# Mutating a minibinder against a YcfA-like protein

Target, a YcfA-like protein: MPKFPVDAPKYKVIKSLEILGFRIVREKEHISMERINPDGTKTPLTMPNHPKIKSSTLRTICTQAGITRNDFLDAYEKA

Starting binder: SREEYRKRIIEVLARTLVVMALNDDKENPEMTWDEIIREVADDYGFTEKETQELIDLFHRLLREALQ

Predicted structure:
């Protein structure tokens, strides 16, 4: 089973999430993103505003946002 | 239902914030986690009641994770 990256660069995580349909709402102490679902509801996503993002944080972000491991890793390779 | 959707959103954010707190993912040491949570709530347009629900859930889940 492929693993989430260790200490992923923030810019690459953001790009990965943008490929998956998320857009930045605000960047402050944290970064807020959202995706508009086909039914018109929104999926929120918050992540740390750090240069590097821990793998445990990435796993939780993906789980809570309904992003599969494979979908994230595919986006990450393209980012 | 709308209430189930709102409860899910609060839970999604709280669980991510707990992991951020456990990882000490805070850049500004002068900000408390309550202040960060209020910024997140504001970004998504939460009412004060919803904001308090998020704060309360965060602390409950964080306490559980530290046991």
């Amino acid at each position: 089973m492929p693993k989430f990256p260790v200490d992923a660069p923030k810019y690459k995580v953001i790009k990965s999430l943008e490929i998956l349909g998320f857009r930045i709402v605000r960047e402050k102490e944290h970064i807020s993103m959202e995706r508009i679902n086909p039914d018109g509801t929104k999926t929120p996503l918050t992540m740390p505003n750090h240069p590097k993002i821990k793998s445990s944080t990435l796993r939780t972000i993906c789980t809570q946002a309904g992003i599969t491991r494979n979908d994230f890793l595919d986006a990450y390779e393209k980012a | 239902s709308r209430e189930e959707y709102r409860k899910r959103i609060i839970e999604v954010l709280a669980r991510t914030l707990v992991v951020m707190a456990l990882n000490d993912d805070k850049e500004n040491p002068e900000m408390t986690w309550d202040e960060i949570i209020r910024e997140v709530a504001d970004d998504y347009g939460f009412t004060e009641k919803e904001t308090q629900e998020l704060i309360d859930l965060f602390h409950r889940l964080l306490r559980e994770a530290l046991q």

Every structure and binding effect described here is predicted by computation, not measured.

## Trial 1: E11N, L13R, D43A

In the binder's first helix, E11 grazes target Q64 and L13 rests on target P44 and T46. In its second helix, D43 forms a salt bridge with target R26 and hydrogen bonds with H30 and S32.

After E11N, L13R and D43A, the predicted interface is far less stable, so the starting binder remains the parent, the best design so far. The variant has no reliable bound position. Removing the aspartate's polar bonds or putting charge beside a proline could each be responsible.

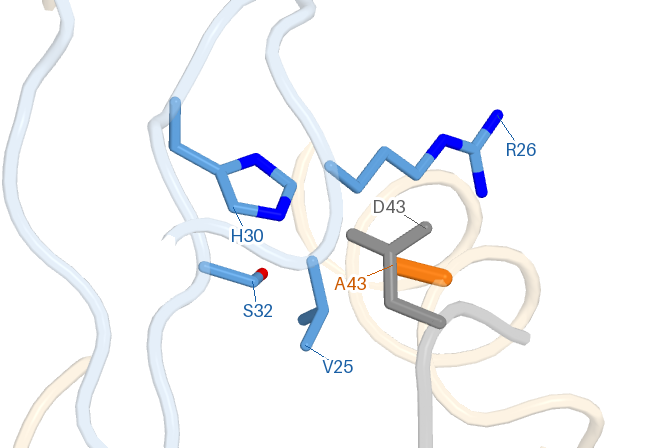
D43A near target R26, H30 and S32, with the old side chain gray, the new one orange and target residues blue. In every panel, a dashed line is a polar contact in that particular model; only those that persist from model to model count as bonds in the text.

## Trial 2: T16I

Binder T16, in the first helix, lies against target T46. Isoleucine keeps its branched shape but is larger and lacks the hydroxyl.

In the T16I variant, predicted recognition of the target is much poorer, and the parent stays. No dependable arrangement of the complex emerges, so contacts cannot explain the loss.

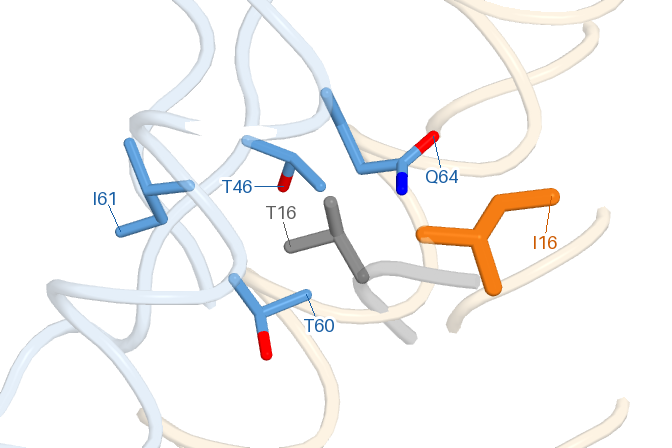
T16I overlaid on the parent's pose, with target T46, T60, I61 and Q64.

## Trial 3: L13K

Lysine replaces binder L13, which sits against target P44 and T46.

Computed against the parent, L13K is strongly negative for binding and is dropped. The variant cannot be placed with confidence. This patch probably prefers a nonpolar partner, since burying a charge costs it its surrounding water. The arginine in trial 1 may have met the same difficulty.

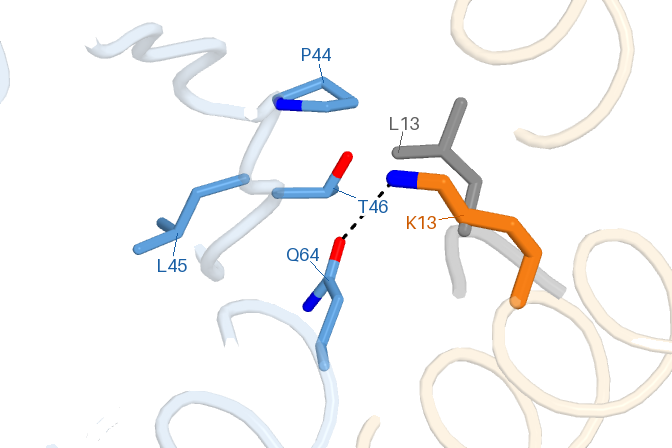
L13K beside target P44, L45, T46 and Q64.

## Trial 4: V12I

Binder V12, in the first helix, touches target Q64. Isoleucine extends it by one carbon.

With V12I, the modelled complex seems more tightly bound, and this variant becomes the parent. I12 keeps Q64 and also reaches target P44, while binder E27 stops packing against target H50. The extra carbon likely fills space beside the proline ring.

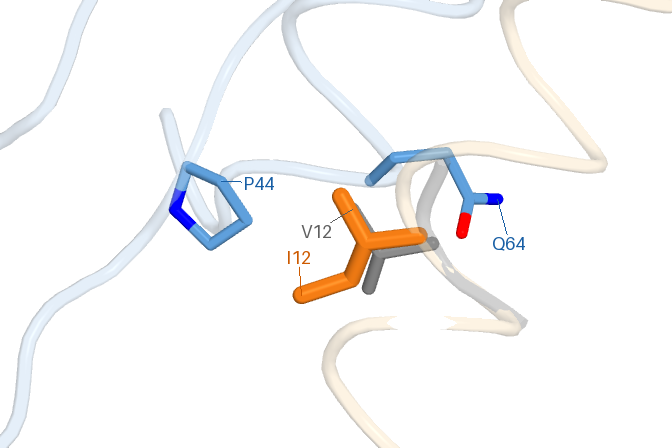
V12I with target P44 and Q64.

## Trial 5: T16I

Binder T16, still against target T46, again becomes isoleucine, now with I12 one helical turn away.

The predicted interface after T16I is far less stable, and the parent keeps its threonine. Again there is no trustworthy complex to inspect. Having I12 nearby is evidently not enough to accommodate this mutation.

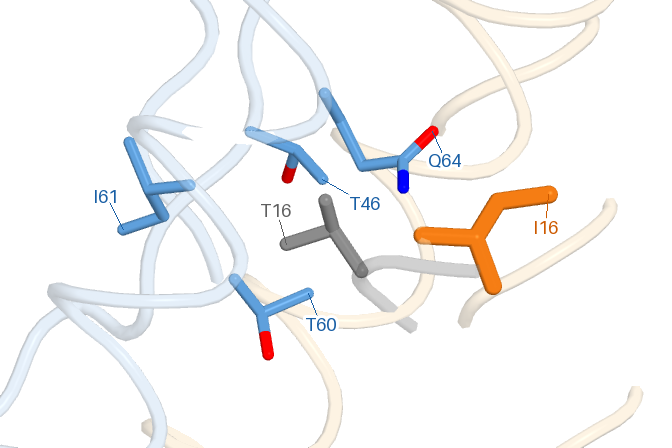
T16I superimposed on the parent's pose, among target T46, T60, I61 and Q64.

## Trial 6: E11Q, V19Q, Y44M

In the binder's first helix, E11 brushes target Q64 and V19 leans on target T60. Y44, in the second helix, lies against target S32 and P44 and hydrogen bonds to the backbone of M33 and L45.

In this variant, predicted recognition is much poorer, and no mutation is kept. The bound position is uncertain. Methionine cannot reproduce the tyrosine's hydroxyl bonds, and glutamine makes a nonpolar contact polar, but their effects cannot be separated here.

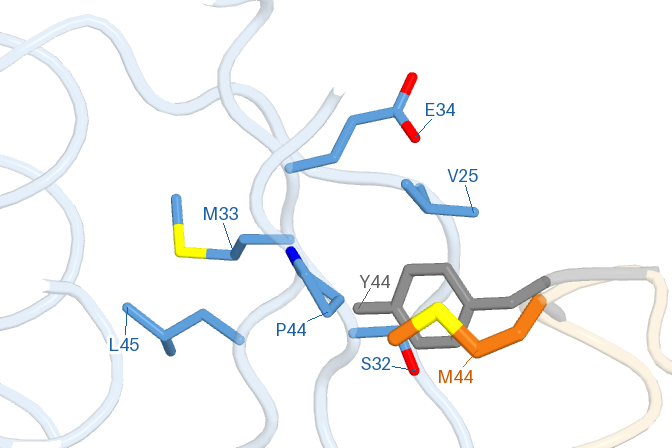
Y44M laid over the parent's pose, near target S32, M33, P44 and L45.

## Trial 7: Y5Q, I12N, T16N

Amide side chains replace three residues of the binder's first helix. Y5 touches target T41 and bonds to the K42 backbone, I12 meets target P44 and Q64, and T16 meets target T46.

Computed against the parent, the combination is strongly negative for binding and is discarded. Q5 keeps T41 but loses the backbone bond, N12 only skims Q64, and N16 bonds to the T46 backbone and touches Q64. Binder L13 and L17 lose T46, although binder D25 and E27 gain contact with target H50. The new polar bonds apparently cannot repay the lost nonpolar packing.

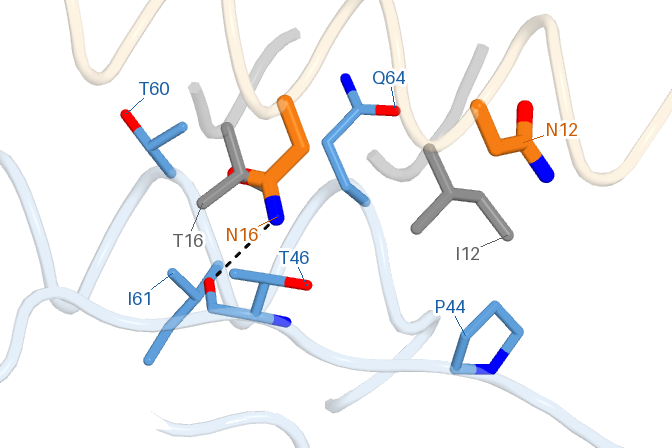
T16N and I12N with target P44, T46, T60, I61 and Q64.

## Trial 8: D24G

Binder D24 lies in the loop between the first two helices and has no lasting contact with the target.

With D24G, the modelled complex seems more tightly bound, giving a new parent that carries I12 and G24. Glycine makes no steady contact either, and binder N23 loses a backbone hydrogen bond to target K54. The contacts do not explain the gain; perhaps glycine lets the loop turn with less strain.

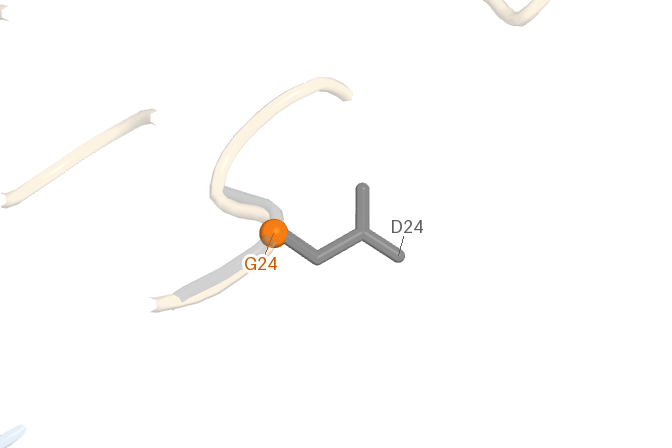
D24G, with no target residue near enough to draw.

## Trial 9: K26M

Binder K26, another loop residue without a steady target contact in the parent, becomes uncharged methionine.

After K26M, the predicted interface is about as stable as before, so the parent stands. M26 settles against target E29 and H30. Binder M20 gains packing with target T46, and binder N23 and N28 gain hydrogen bonds to target K54 and E29 respectively, while binder E39 leaves target K28. Added contacts need not improve a prediction.

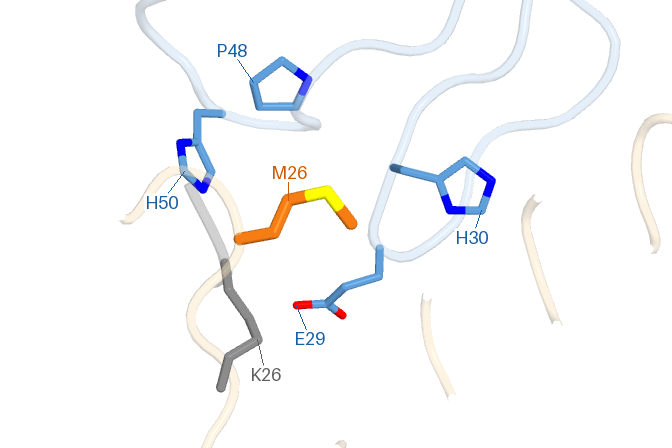
K26M near target E29, H30, P48 and H50.

## Trial 10: I12L

Binder I12 contacts target P44 and Q64. Leucine has the same atoms but branches farther from the backbone.

In the I12L variant, predicted recognition is much poorer, and I12 stays. L12 still touches both partners, but binder L13, T16 and L17 all lose target T46, while binder M20 gains it. The altered shape may shift how the first helix sits on the target strand.

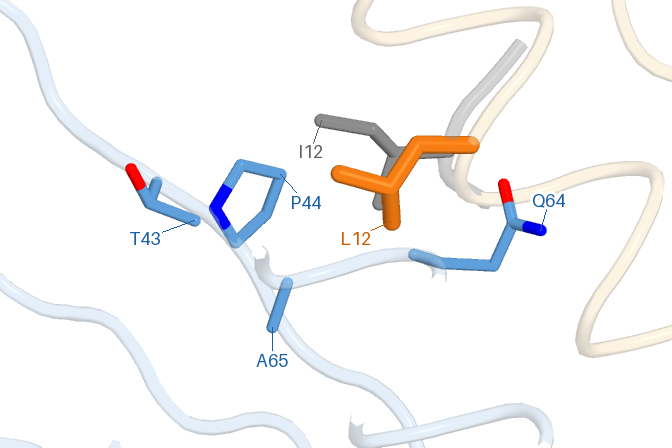
I12L beside target T43, P44, Q64 and A65.

## Trial 11: Y44M

Binder Y44 now changes alone. In the parent it nestles against target S32, M33 and P44 and bonds to the backbone of M33 and L45.

Computed against the parent, Y44M is strongly negative for binding and is rejected. M44 retains only P44. The site likely needs both a broad ring for packing and a hydroxyl held where it can reach the target backbone.

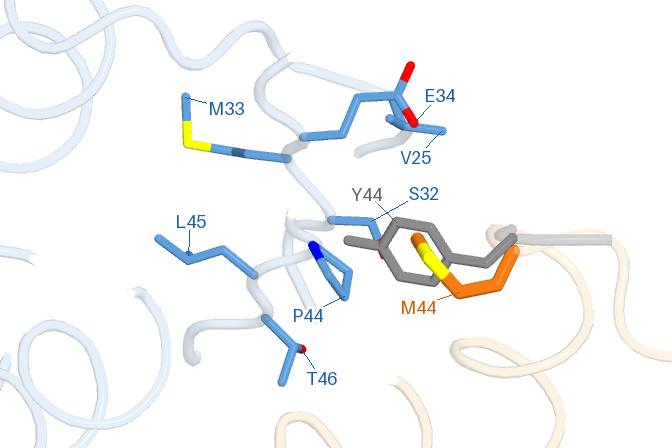
Y44M with target S32, M33, P44 and L45.

## Trial 12: E11A, D25A, D43I

Three binder acids become nonpolar. E11 lightly touches target Q64. D25, in the loop, rests on target P48, pairs with K54 and hydrogen bonds to T57. D43 engages target R26, H30 and S32.

With these mutations, the modelled complex seems far more loosely bound, and the parent is unchanged. No convincing bound arrangement appears. Losing the salt bridges from both loop and second helix is a plausible cause, though no single mutation can be blamed.

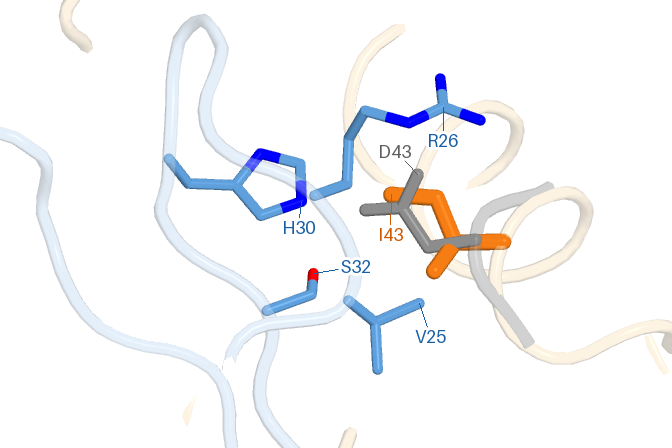
D43I near target V25, R26, H30 and S32.

## Trial 13: I9V, T16I, K26M

In the binder's first helix, I9 contacts target P44 and T16 contacts target T46. K26, in the loop, has no regular partner on the target.

After I9V, T16I and K26M, the predicted interface is more stable, and all three enter the parent. V9 keeps P44, M26 only brushes target E29 and H50, and I16 fits among target L45, T46, T60, I61 and Q64. Binder Y5 and L13 gain packing with target K42 and L45 respectively, binder R8 bonds to the Q64 backbone, and binder E39 leaves target K28.

I16 appears to fill a pocket between the target's strand and helix, yet T16I fared badly twice before. The smaller V9, M26 or the inherited G24 may allow a different seating; no trial isolates which.

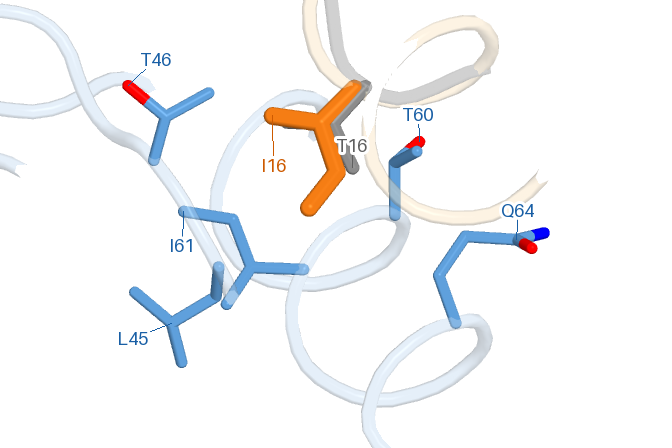
T16I among target L45, T46, T60, I61 and Q64.

## Trial 14: D43E

Binder D43 pairs with target R26 and hydrogen bonds to H30 and S32. Glutamate carries the same charge one carbon farther out.

In the D43E variant, predicted recognition is much poorer, so aspartate stays. E43 still bonds to H30 and S32 and touches R26, but the salt bridge is gone. The longer side chain probably cannot align its carboxylate with all these partners at once.

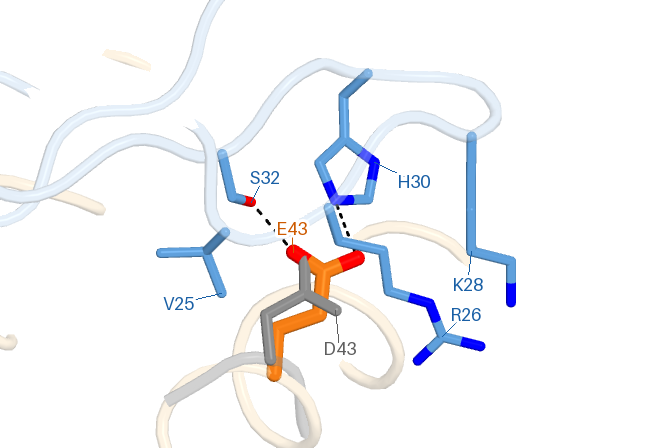
D43E with target R26, K28, H30 and S32.

## Trial 15: Y44I

Isoleucine replaces binder Y44, which lies against target S32 and P44 and bonds to the M33 and L45 backbone.

Computed against the parent, Y44I is negative for binding and is not kept. I44 touches only P44, and binder L13 loses target T46. As with methionine, nonpolar bulk alone seems a poor substitute for tyrosine's reach and hydroxyl.

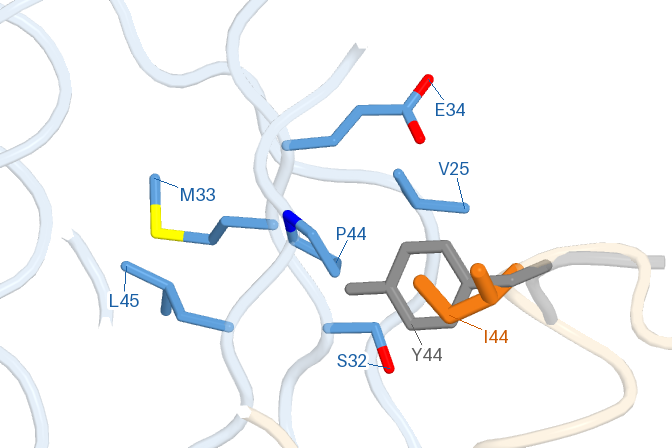
Y44I beside target S32, M33, P44 and L45.

## Trial 16: V9I, I12T, I16T

Binder positions 9 and 16 return to their starting residues, and 12 becomes threonine. V9 touches target P44, I12 spans target P44 and Q64, and I16 occupies the pocket around target L45 and I61.

With these mutations, the modelled complex seems more loosely bound, and the parent holds. I9 keeps P44, T12 loses it, and T16 merely grazes the pocket. The contacts that binder Y5, R8 and L13 gained in trial 13 disappear. The smaller, polar threonines probably underfill this surface, though V9I may contribute.

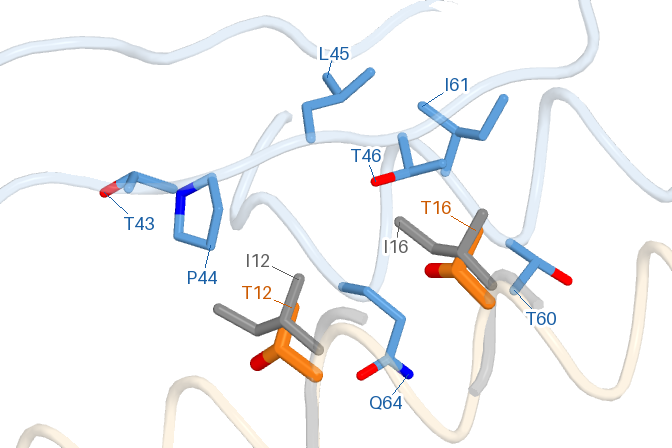
I16T and I12T with target P44, L45, T46, T60, I61 and Q64.

## Trial 17: N28D

Binder N28, in the loop, touches target E29 and makes a backbone hydrogen bond with it. Aspartate has a similar shape but a negative charge.

After N28D, the predicted interface is about as stable as before, and the parent retains N28. D28 loses those contacts and sits near the like-charged E29. Water around this loop may soften the repulsion.

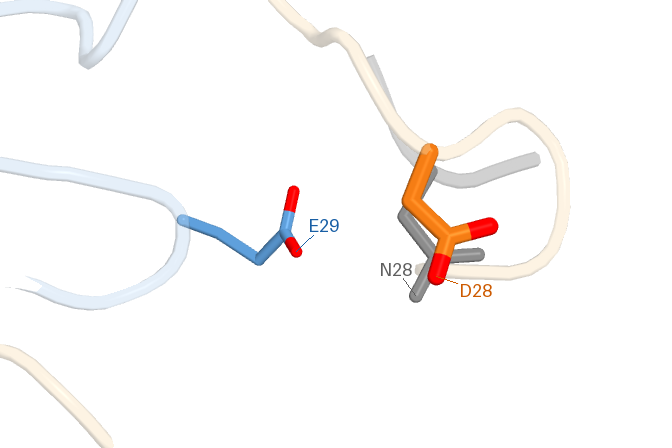
N28D next to target E29.

## Trial 18: D25L, I36K, V40R

Binder D25 contacts target P48 and H50, pairs with K54 and bonds to T57. In the binder's second helix, I36 touches target E29 and V40 touches target H30.

In this variant, predicted recognition is much poorer, and the mutations are dropped. L25 makes only glancing contacts, K36 has no steady partner, and R40 bonds to H30 and reaches target T46. Binder L13 and I16 lose target L45, and binder V19 loses T57. Losing the loop's acid or crowding by arginine could unseat the first helix.

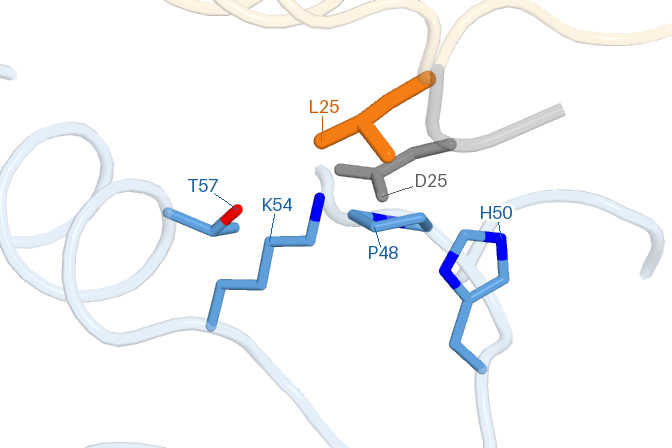
D25L near target P48, H50, K54 and T57.

## The resulting design and what the target favors

The best design comes from trial 13 and carries I9V, V12I, T16I, D24G and K26M. It is predicted to bind far better than the start, with a confidently modelled interface.

Final binder: SREEYRKRVIEILARILVVMALNGDMENPEMTWDEIIREVADDYGFTEKETQELIDLFHRLLREALQ

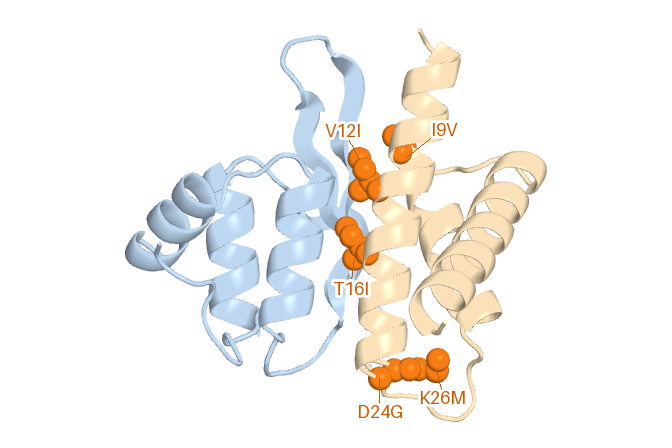
The whole final complex, with the target pale blue, the binder pale orange and side chains that differ from the start as orange spheres.

The predictions favor a closely fitted nonpolar face on the binder's first helix: I12 against target P44 and Q64, L13 along target P44 to T46, and I16 between the target's strand and helix. Shape and context both matter. Leucine does not substitute at 12, and I16 is favored only in the design that also has V9, G24 and M26.

On the binder's second helix, they favor aspartate at 43, facing target R26, H30 and S32, and tyrosine at 44, reaching the target backbone at M33 and L45. In the loop they favor glycine at 24 and probably aspartate at 25, facing target K54 and T57, although D25 is only changed alongside other residues. Binder positions 26 and 28 appear more tolerant.

The predictions argue against positive charge at binder position 13, mutation sets that make the first helix's contact face more polar, and replacing Y44 or D43, even by a change as mild as aspartate to glutamate.